# Reworking a Helical Minibinder for the UPF0262 Protein DA69_07860

Target, UPF0262 protein DA69_07860: MSATHKLTAIEIDNASLPAATAEIEHERRVAIFDLVEQNRFVPEGAAGGPYALKLSSQDNRLAFEITGPDFSRTHVLSLTPMKTVIRDYGLICESYYEALRGSSPSQIESVDMGRRGLHNEGAALLKARLEGKVEMDQETARRLFTLVCALYRRG

Starting binder, 92 residues: MTRAEKLKRIGKAIEKYAKKFHPEVYKEFLKVKPLFENADNLSVSEMRAILNFKDSIDKSMGGKGLFQSDDENMSIYYQLMFALKEAIKEAQ

A model of the two together, with the target as the first chain:
């Protein structure tokens, strides 16, 4: 039973999102690949998976459409409480790539620690927003947060 | 983790992402794959070959890197490449 509590497919409703640049489309594809490869995703009330997830966005709301064997549930979440961490994570990721090109090892490590901290903070906020709806382990939450950032990012 | 263990882990990750998303990087990776897998006692020329491969990734990827959503592998990859550069300097 618990071995089947996993996402095996993730789909983005592109009609609900602004046109993505090639870079953003790549970021989404990598995030989906990483998330699907290994995860623990346990929808409340589901007897077992595997699950498919469809994400769609309208304004500051994100819809999580979850389907599995004898299971269908949609959760709509406001991302307003996460706006700051989403923006800050995007900014520190850019700072990290910039530091890799020309900063000292100690400066790179400092930015990397901040990047990992914001990633963990974003994952924790996402887990809290889904409390009682979907249970996820920490790594699944981190990878889902990365995907959300790629969807929410101003393109 | 030892340097050899880091190289083996990172080589597996590079192969996975390059095979899926970056066929030109994958083609170049296959030339140096044994150096990642069997990294005990790398020579200076072998370390240089790994760093040349890293430069080809940087050129191909526009600076973003392969491990965008994998924090631990991203950190290990950078540490590893810096350690190889330092090892070459010490041997020269």
């Amino acid at each position: 039973m618990s071995a089947t509590h996993k996402l095996t497919a993730i789909e983005i409703d592109n009609a609900s999102l602004p046109a993505a640049t090639a870079e953003i489309e790549h970021e989404r594809r990598v995030a989906i690949f990483d998330l699907v490869e290994q995860n623990r995703f346990v929808p409340e009330g589901a007897a077992g998976g595997p699950y498919a997830l469809k994400l769609s966005s309208q304004d500051n709301r994100l819809a999580f459409e979850i389907t599995g064997p004898d299971f269908s549930r949609t959760h709509v979440l406001s991302l307003t409480p996460m706006k700051t961490v989403i923006r800050d994570y995007g900014l520190i990721c850019e700072s990290y790539y910039e530091a890799l090109r020309g900063s000292s090892p100690s400066q790179i490590e400092s930015v990397d620690m901040g990047r990992r901290g914001l990633h963990n903070e974003g994952a924790a906020l996402l887990k809290a927003r889904l409390e009682g709806k979907v249970e996820m382990d920490q790594e699944t939450a981190r990878r889902l947060f990365t995907l959300v950032c790629a969807l929410y990012r101003r393109g | 983790m030892t340097r050899a263990e880091k190289l083996k882990r990172i080589g597996k990750a590079i192969e996975k992402y390059a095979k899926k998303f970056h066929p030109e990087v994958y083609k170049e990776f296959l030339k140096v794959k044994p150096l990642f897998e069997n990294a005990d006692n790398l020579s200076v020329s072998e370390m240089r070959a790994i760093l040349n491969f890293k430069d080809s990734i940087d050129k191909s990827m526009g600076g973003k890197g392969l491990f965008q959503s994998d924090d631990e592998n991203m950190s290990i990859y950078y540490q590893l490449m810096f350690a190889l550069k330092e090892a070459i300097k010490e041997a020269q």

The complexes were modelled, and every verdict on binding below came from computed interface scores, not from experimental data.

The starting binder met the target along two helices and the loop before the second. On its first helix, Y17 and F21 packed against target residues V30 and F33, with F21 also touching target H26 and R29. Y17 hydrogen-bonded to target D34, and K16 formed a salt bridge with target E37. On the binder's fourth helix, M74 lay against target Y96 and Y97, Y78 against target L100 and I108, and D71 paired with target R115 and R142. Between these helices, binder loop residues K64, Q68 and S69 met target E94, E27 and D34. The site therefore combined greasy and aromatic patches with many charges of both signs.

Each mutant below was compared with the incumbent, the best design so far.

## Y to W at position 78

Y to W at position 78, on the fourth helix, was predicted to be a gain for binding. The tyrosine had packed on target L100 and I108. The tryptophan kept both and added target Y96, P105 and E109, while M74 gained a backbone hydrogen bond to Y96. The likely reason is size: a larger aromatic ring covered more of this mostly nonpolar patch. The mutant became the incumbent.

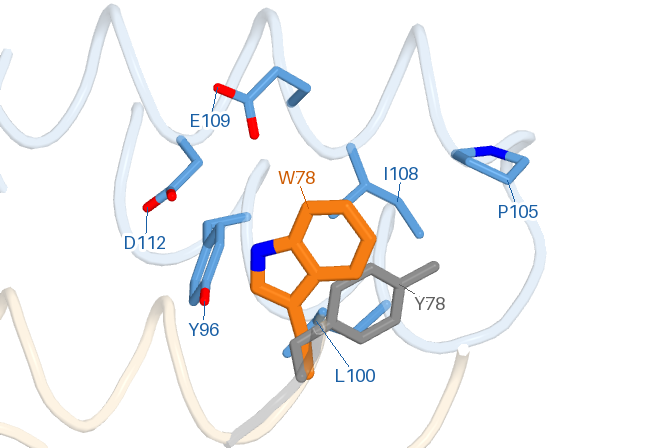
Y to W at position 78, with the old side chain in gray, the new one in orange and target residues Y96, L100, P105, I108, E109 and D112 in blue. Throughout, dashed lines are the polar contacts of just the one model drawn; a bond that most other predictions lack is treated as absent in the text.

## S to G at position 69

The model suggested that S to G at position 69, in the loop before the fourth helix, left affinity for the target lower than before. The serine had hydrogen-bonded to target D34 and packed against it. Glycine, with no side chain to offer, made only slight contact with target V30 and T146. Hydrogen bonds from D71 and S75 to target R116 disappeared as well. Lost polar contacts probably explain the decline. The incumbent kept its serine.

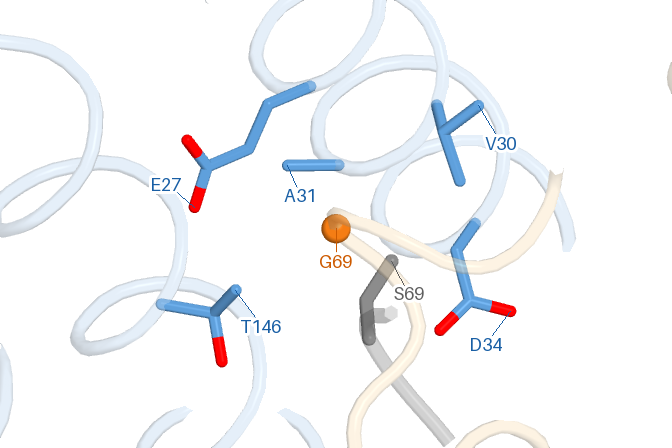
S to G at position 69, shown with target residues E27, V30, A31, D34 and T146.

## Y to W at position 17

Binding to the target was assessed next for the mutant with Y to W at position 17, on the first helix; it was predicted to bind about as strongly as the incumbent. The tyrosine had packed on target V30, F33 and D34 and hydrogen-bonded to D34. The tryptophan kept only the packing on V30. Elsewhere, binder M61 picked up target E23 and H26, and Q68 picked up T146, which may have offset the loss. The mutation was not carried forward.

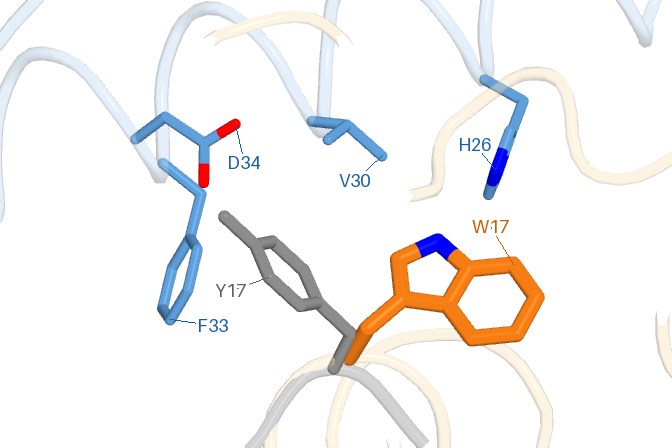
Y to W at position 17, shown with target residues H26, V30, F33 and D34.

## K to N at position 16 and M to V at position 74

K to N at position 16 and M to V at position 74 were introduced together, and their joint consequence for complex formation was a predicted loss. On the first helix, K16 had formed a salt bridge with target E37; the uncharged asparagine kept a hydrogen bond to E37 and the packing on F33. On the fourth helix, M74 had packed on target Y96, Y97 and R115, whereas the smaller valine reached only Y96. Weaker charge pairing and reduced packing both fit the result, but the two mutations were never separated, so neither can be blamed alone. The incumbent stayed.

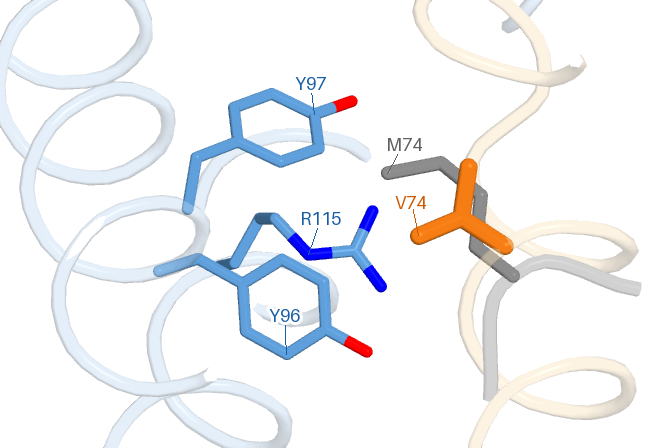
M to V at position 74, shown with target residues Y96, Y97 and R115.

## G to V at position 63

Introducing G to V at position 63, in the binder's loop, brought no clear shift in predicted binding. The glycine had made only marginal contact with target Y97; the valine packed on both Y97 and L100. Added nonpolar contact would be expected to help, yet the contacts do not show why it brought no benefit here. The incumbent kept its glycine.

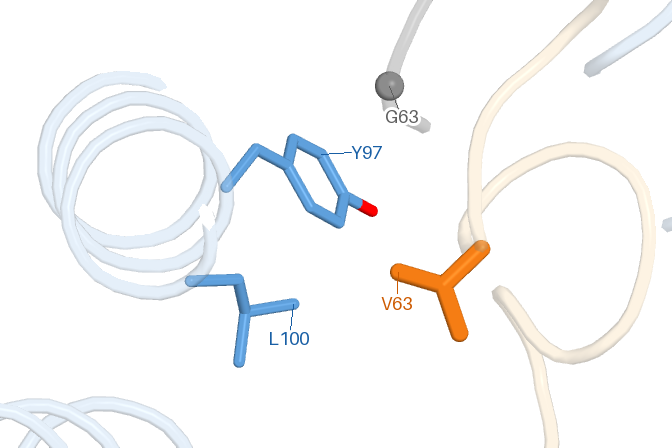
G to V at position 63, with the old binder laid onto the new pose and target residues Y97 and L100 shown.

## F to L at position 21

F to L at position 21, on the first helix, was predicted to be a loss for binding. The phenylalanine had packed on target H26, R29, V30 and F33. The leucine kept only R29 and V30, though its backbone hydrogen-bonded to R29. The binder also shifted on the target, losing the salt bridge between D71 and target R115 and the hydrogen bond from S69 to target D34. The smaller, non-aromatic side chain probably filled this patch less well. The incumbent was unchanged.

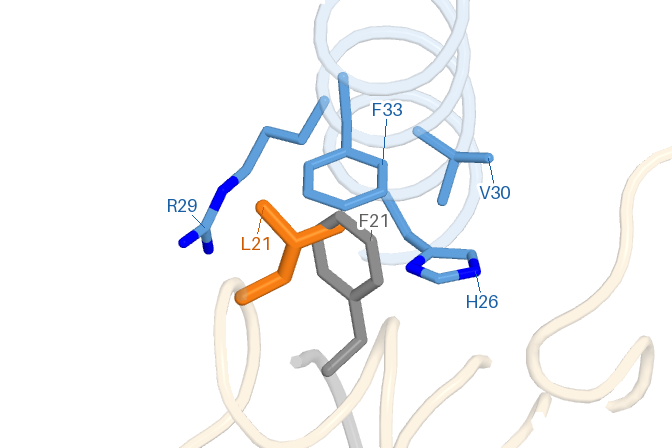
F to L at position 21, shown with target residues H26, R29, V30 and F33.

## G to V at position 63 and S to G at position 69

With G to V at position 63 and S to G at position 69 made together, the model suggested that affinity for the target was higher than before. V63 packed on target Y97, L100 and R101. G69 again gave up the serine's hydrogen bond to target D34, but K16 now formed a salt bridge with D34, and the side chain of Q68 hydrogen-bonded to the backbone of target E23. K64 lost its salt bridge with target E94.

Alone, the first mutation had been neutral and the second harmful, so the gain belongs to the pair. The new K16 and Q68 contacts may have contributed. This double mutant became the incumbent.

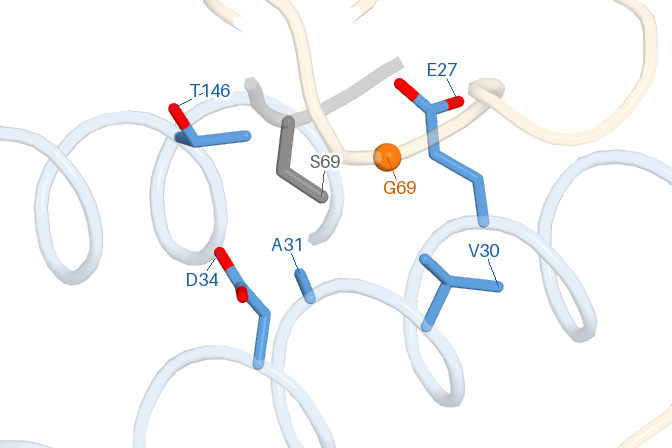
S to G at position 69 in the double mutant, shown with target residues E27, V30, A31, D34 and T146.

## G to R at position 69

The mutant with G to R at position 69 was then assessed for binding to the target, and was predicted to bind about as strongly as the incumbent. Where the glycine had made only slight contacts, the arginine packed on target E27 and formed a salt bridge with it. It also came close to target R153, another positive charge. Attraction and repulsion may roughly have cancelled. The glycine stayed in the incumbent.

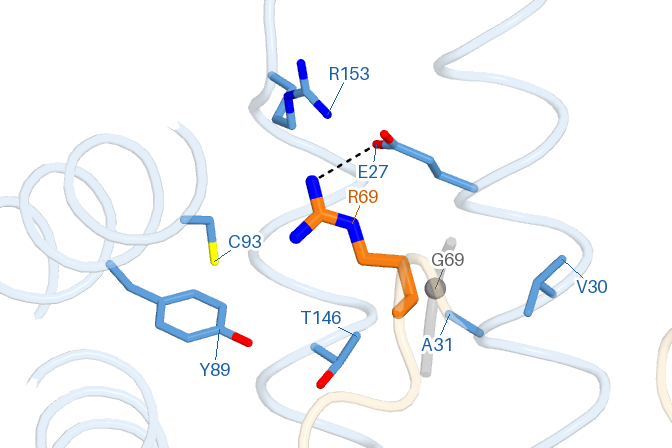
G to R at position 69, shown with target residues E27, V30, A31, Y89, C93, T146 and R153.

## Q to V at position 68

For Q to V at position 68, in the same loop, the consequence for complex formation was a predicted gain. The glutamine had packed on target E23 and E27 and hydrogen-bonded to the backbone of E23. The valine packed only on E27, but nearby K64 gained a salt bridge with E27, and Y17 regained packing on target D34. The new charge pair may have outweighed the lost hydrogen bond. The mutant became the incumbent.

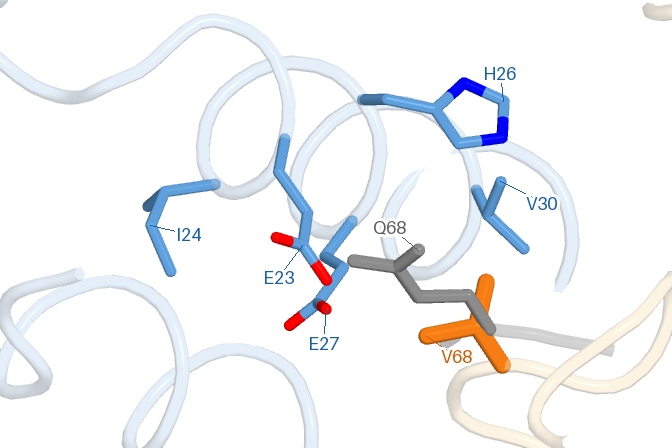
Q to V at position 68, shown with target residues E23, I24, H26, E27 and V30.

## D to E at position 40

Introducing D to E at position 40, in a loop, produced no clear shift in predicted binding. Neither side chain had a steady contact with the target, and both are acidic, so little change would be expected. The incumbent kept its aspartate.

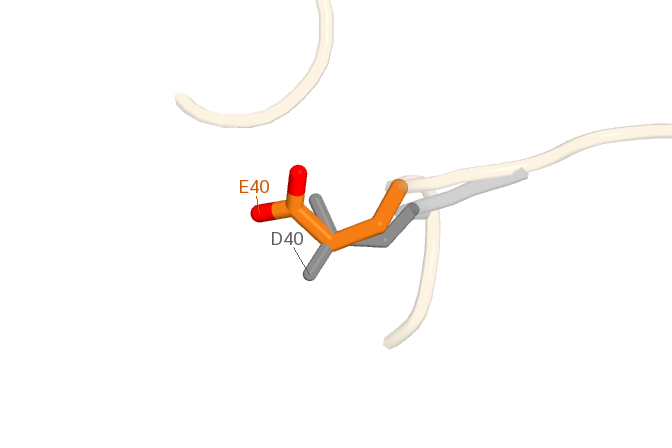
D to E at position 40, where no target residue is close enough to be drawn.

## E to Q at position 72

E to Q at position 72, on the fourth helix, was predicted to be binding-neutral. The glutamate had formed a salt bridge with target R142 while sitting near the like charge of target E139. The neutral glutamine packed on R142 without either charge effect. Losing an attraction and a repulsion together plausibly left the balance even. The mutation was not adopted.

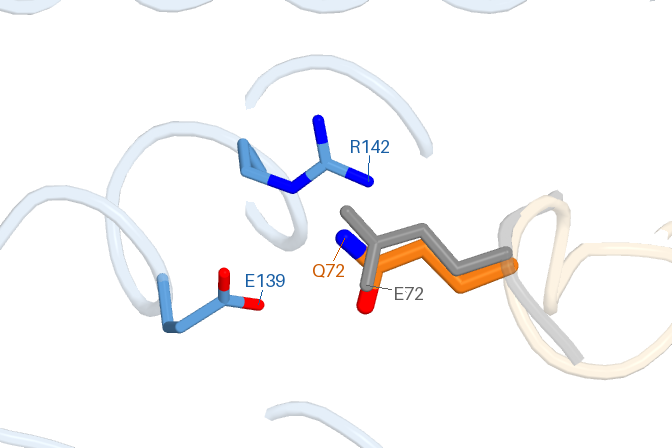
E to Q at position 72, shown with target residues E139 and R142.

## F to L at position 21, in the later incumbent

The model suggested that F to L at position 21, now tested beside V63, V68, G69 and W78, left affinity for the target far lower than before. The leucine kept target R29, V30 and F33 but lost H26. Salt bridges from K16 to target E37 and from K64 to target E27 also vanished, as did V63's packing on target Y97. Loss of the larger aromatic side chain again offers a likely reason. The phenylalanine remained.

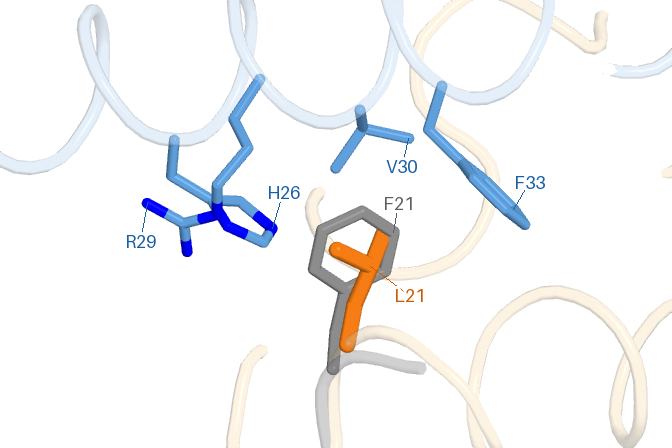
F to L at position 21 in the later incumbent, shown with target residues H26, R29, V30 and F33.

## V to L at position 68

Binding to the target was assessed for the mutant with V to L at position 68, which was predicted to bind far less strongly than the incumbent. The valine had packed on target E27; the leucine had no steady target contact, and K64 lost its salt bridge with E27. The longer side chain was probably a poorer fit here, although both residues are nonpolar. The incumbent kept V68.

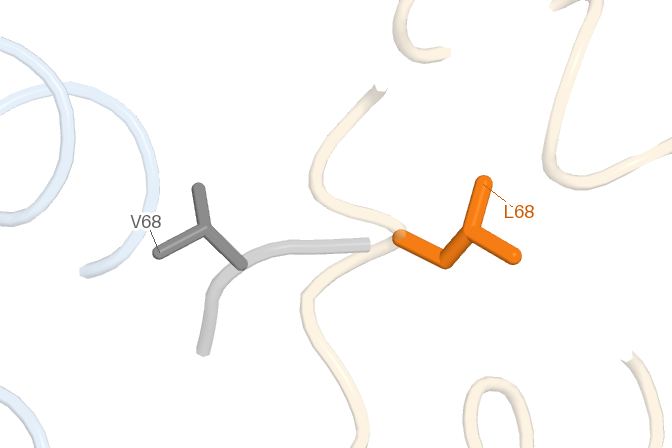
V to L at position 68, with the old binder laid onto the new pose and no target residue close enough to be drawn.

## F to I at position 21

For F to I at position 21, the consequence for complex formation was a predicted loss. The isoleucine still packed on target H26, R29 and F33, but not on V30. K16 lost its salt bridge with target D34, and Y17 its hydrogen bond to the same residue. New contacts from H22, K64 and G65 did not make up the difference. As with leucine, a smaller side chain without an aromatic ring seemed a poor substitute. The incumbent stayed.

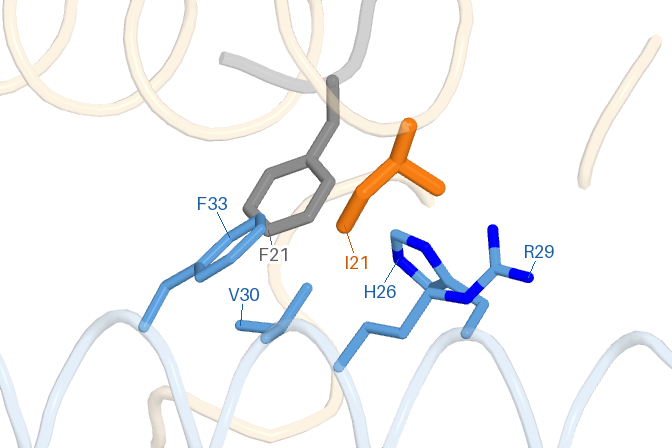
F to I at position 21, shown with target residues H26, R29, V30 and F33.

## Y to F at position 17

Introducing Y to F at position 17 brought a large decline in predicted binding. The phenylalanine packed on target V30, F33 and D34 just as the tyrosine had, but without the hydroxyl group the hydrogen bond to D34 was gone. K16 also lost its salt bridge with target E37, and V63 its packing on target Y97 and L100. The missing hydrogen bond probably contributed, but the earlier tryptophan lost it too at no clear predicted cost, so it cannot be the whole explanation. The tyrosine was retained.

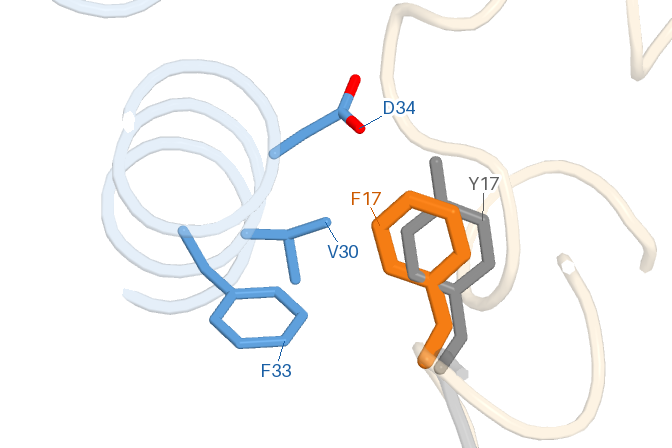
Y to F at position 17, shown with target residues V30, F33 and D34.

## The best design

The overall best was the incumbent carrying V63, V68, G69 and W78, predicted to bind far more strongly than the starting binder.

Final binder: MTRAEKLKRIGKAIEKYAKKFHPEVYKEFLKVKPLFENADNLSVSEMRAILNFKDSIDKSMGVKGLFVGDDENMSIYWQLMFALKEAIKEAQ

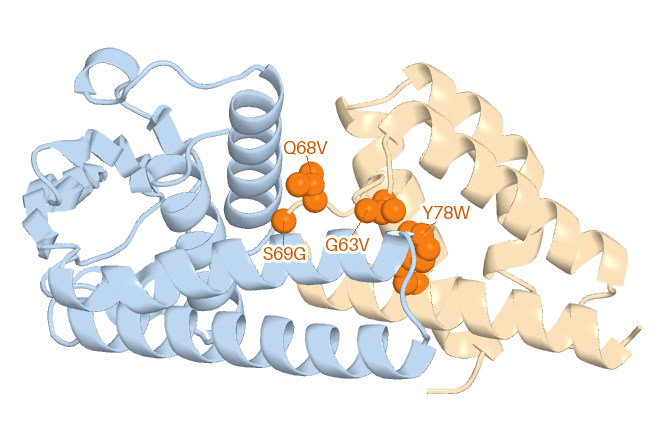
The whole final complex, with the target in pale blue, the binder in pale orange and the side chains that differ from the start as orange spheres.

## What this target wants from a binder

The predictions favor an aromatic anchor on the first helix. Position 21 wants phenylalanine against target H26, R29, V30 and F33; leucine, tried twice, and isoleucine both fell short. Beside it, tyrosine at position 17 is the safest choice: phenylalanine was much worse, while tryptophan, tried only in an earlier incumbent, was neutral. On the fourth helix, position 78 favors a large aromatic residue near target L100, with tryptophan preferred to tyrosine in the single comparison made.

The loop calls for closer fitting. At position 68, valine beat both glutamine and the longer leucine, so nonpolar character alone is not enough. Valine at 63 and glycine at 69 are favored as a pair; glycine at 69 was harmful without V63, and arginine there brought no gain.

Charge should be matched to its surroundings. Lysines at positions 16 and 64 suit the acidic target residues D34, E37, E23 and E27, while a positive side chain near target R153 risks repulsion. Replacing K16 and M74 together was unfavorable, so keeping both is prudent, though their separate importance remains unresolved. Positions 40 and 72 tolerated the single conservative change tried at each. Above all, the predictions advise against trimming the aromatic anchors, and against assuming that a mutation will behave the same way in a different background.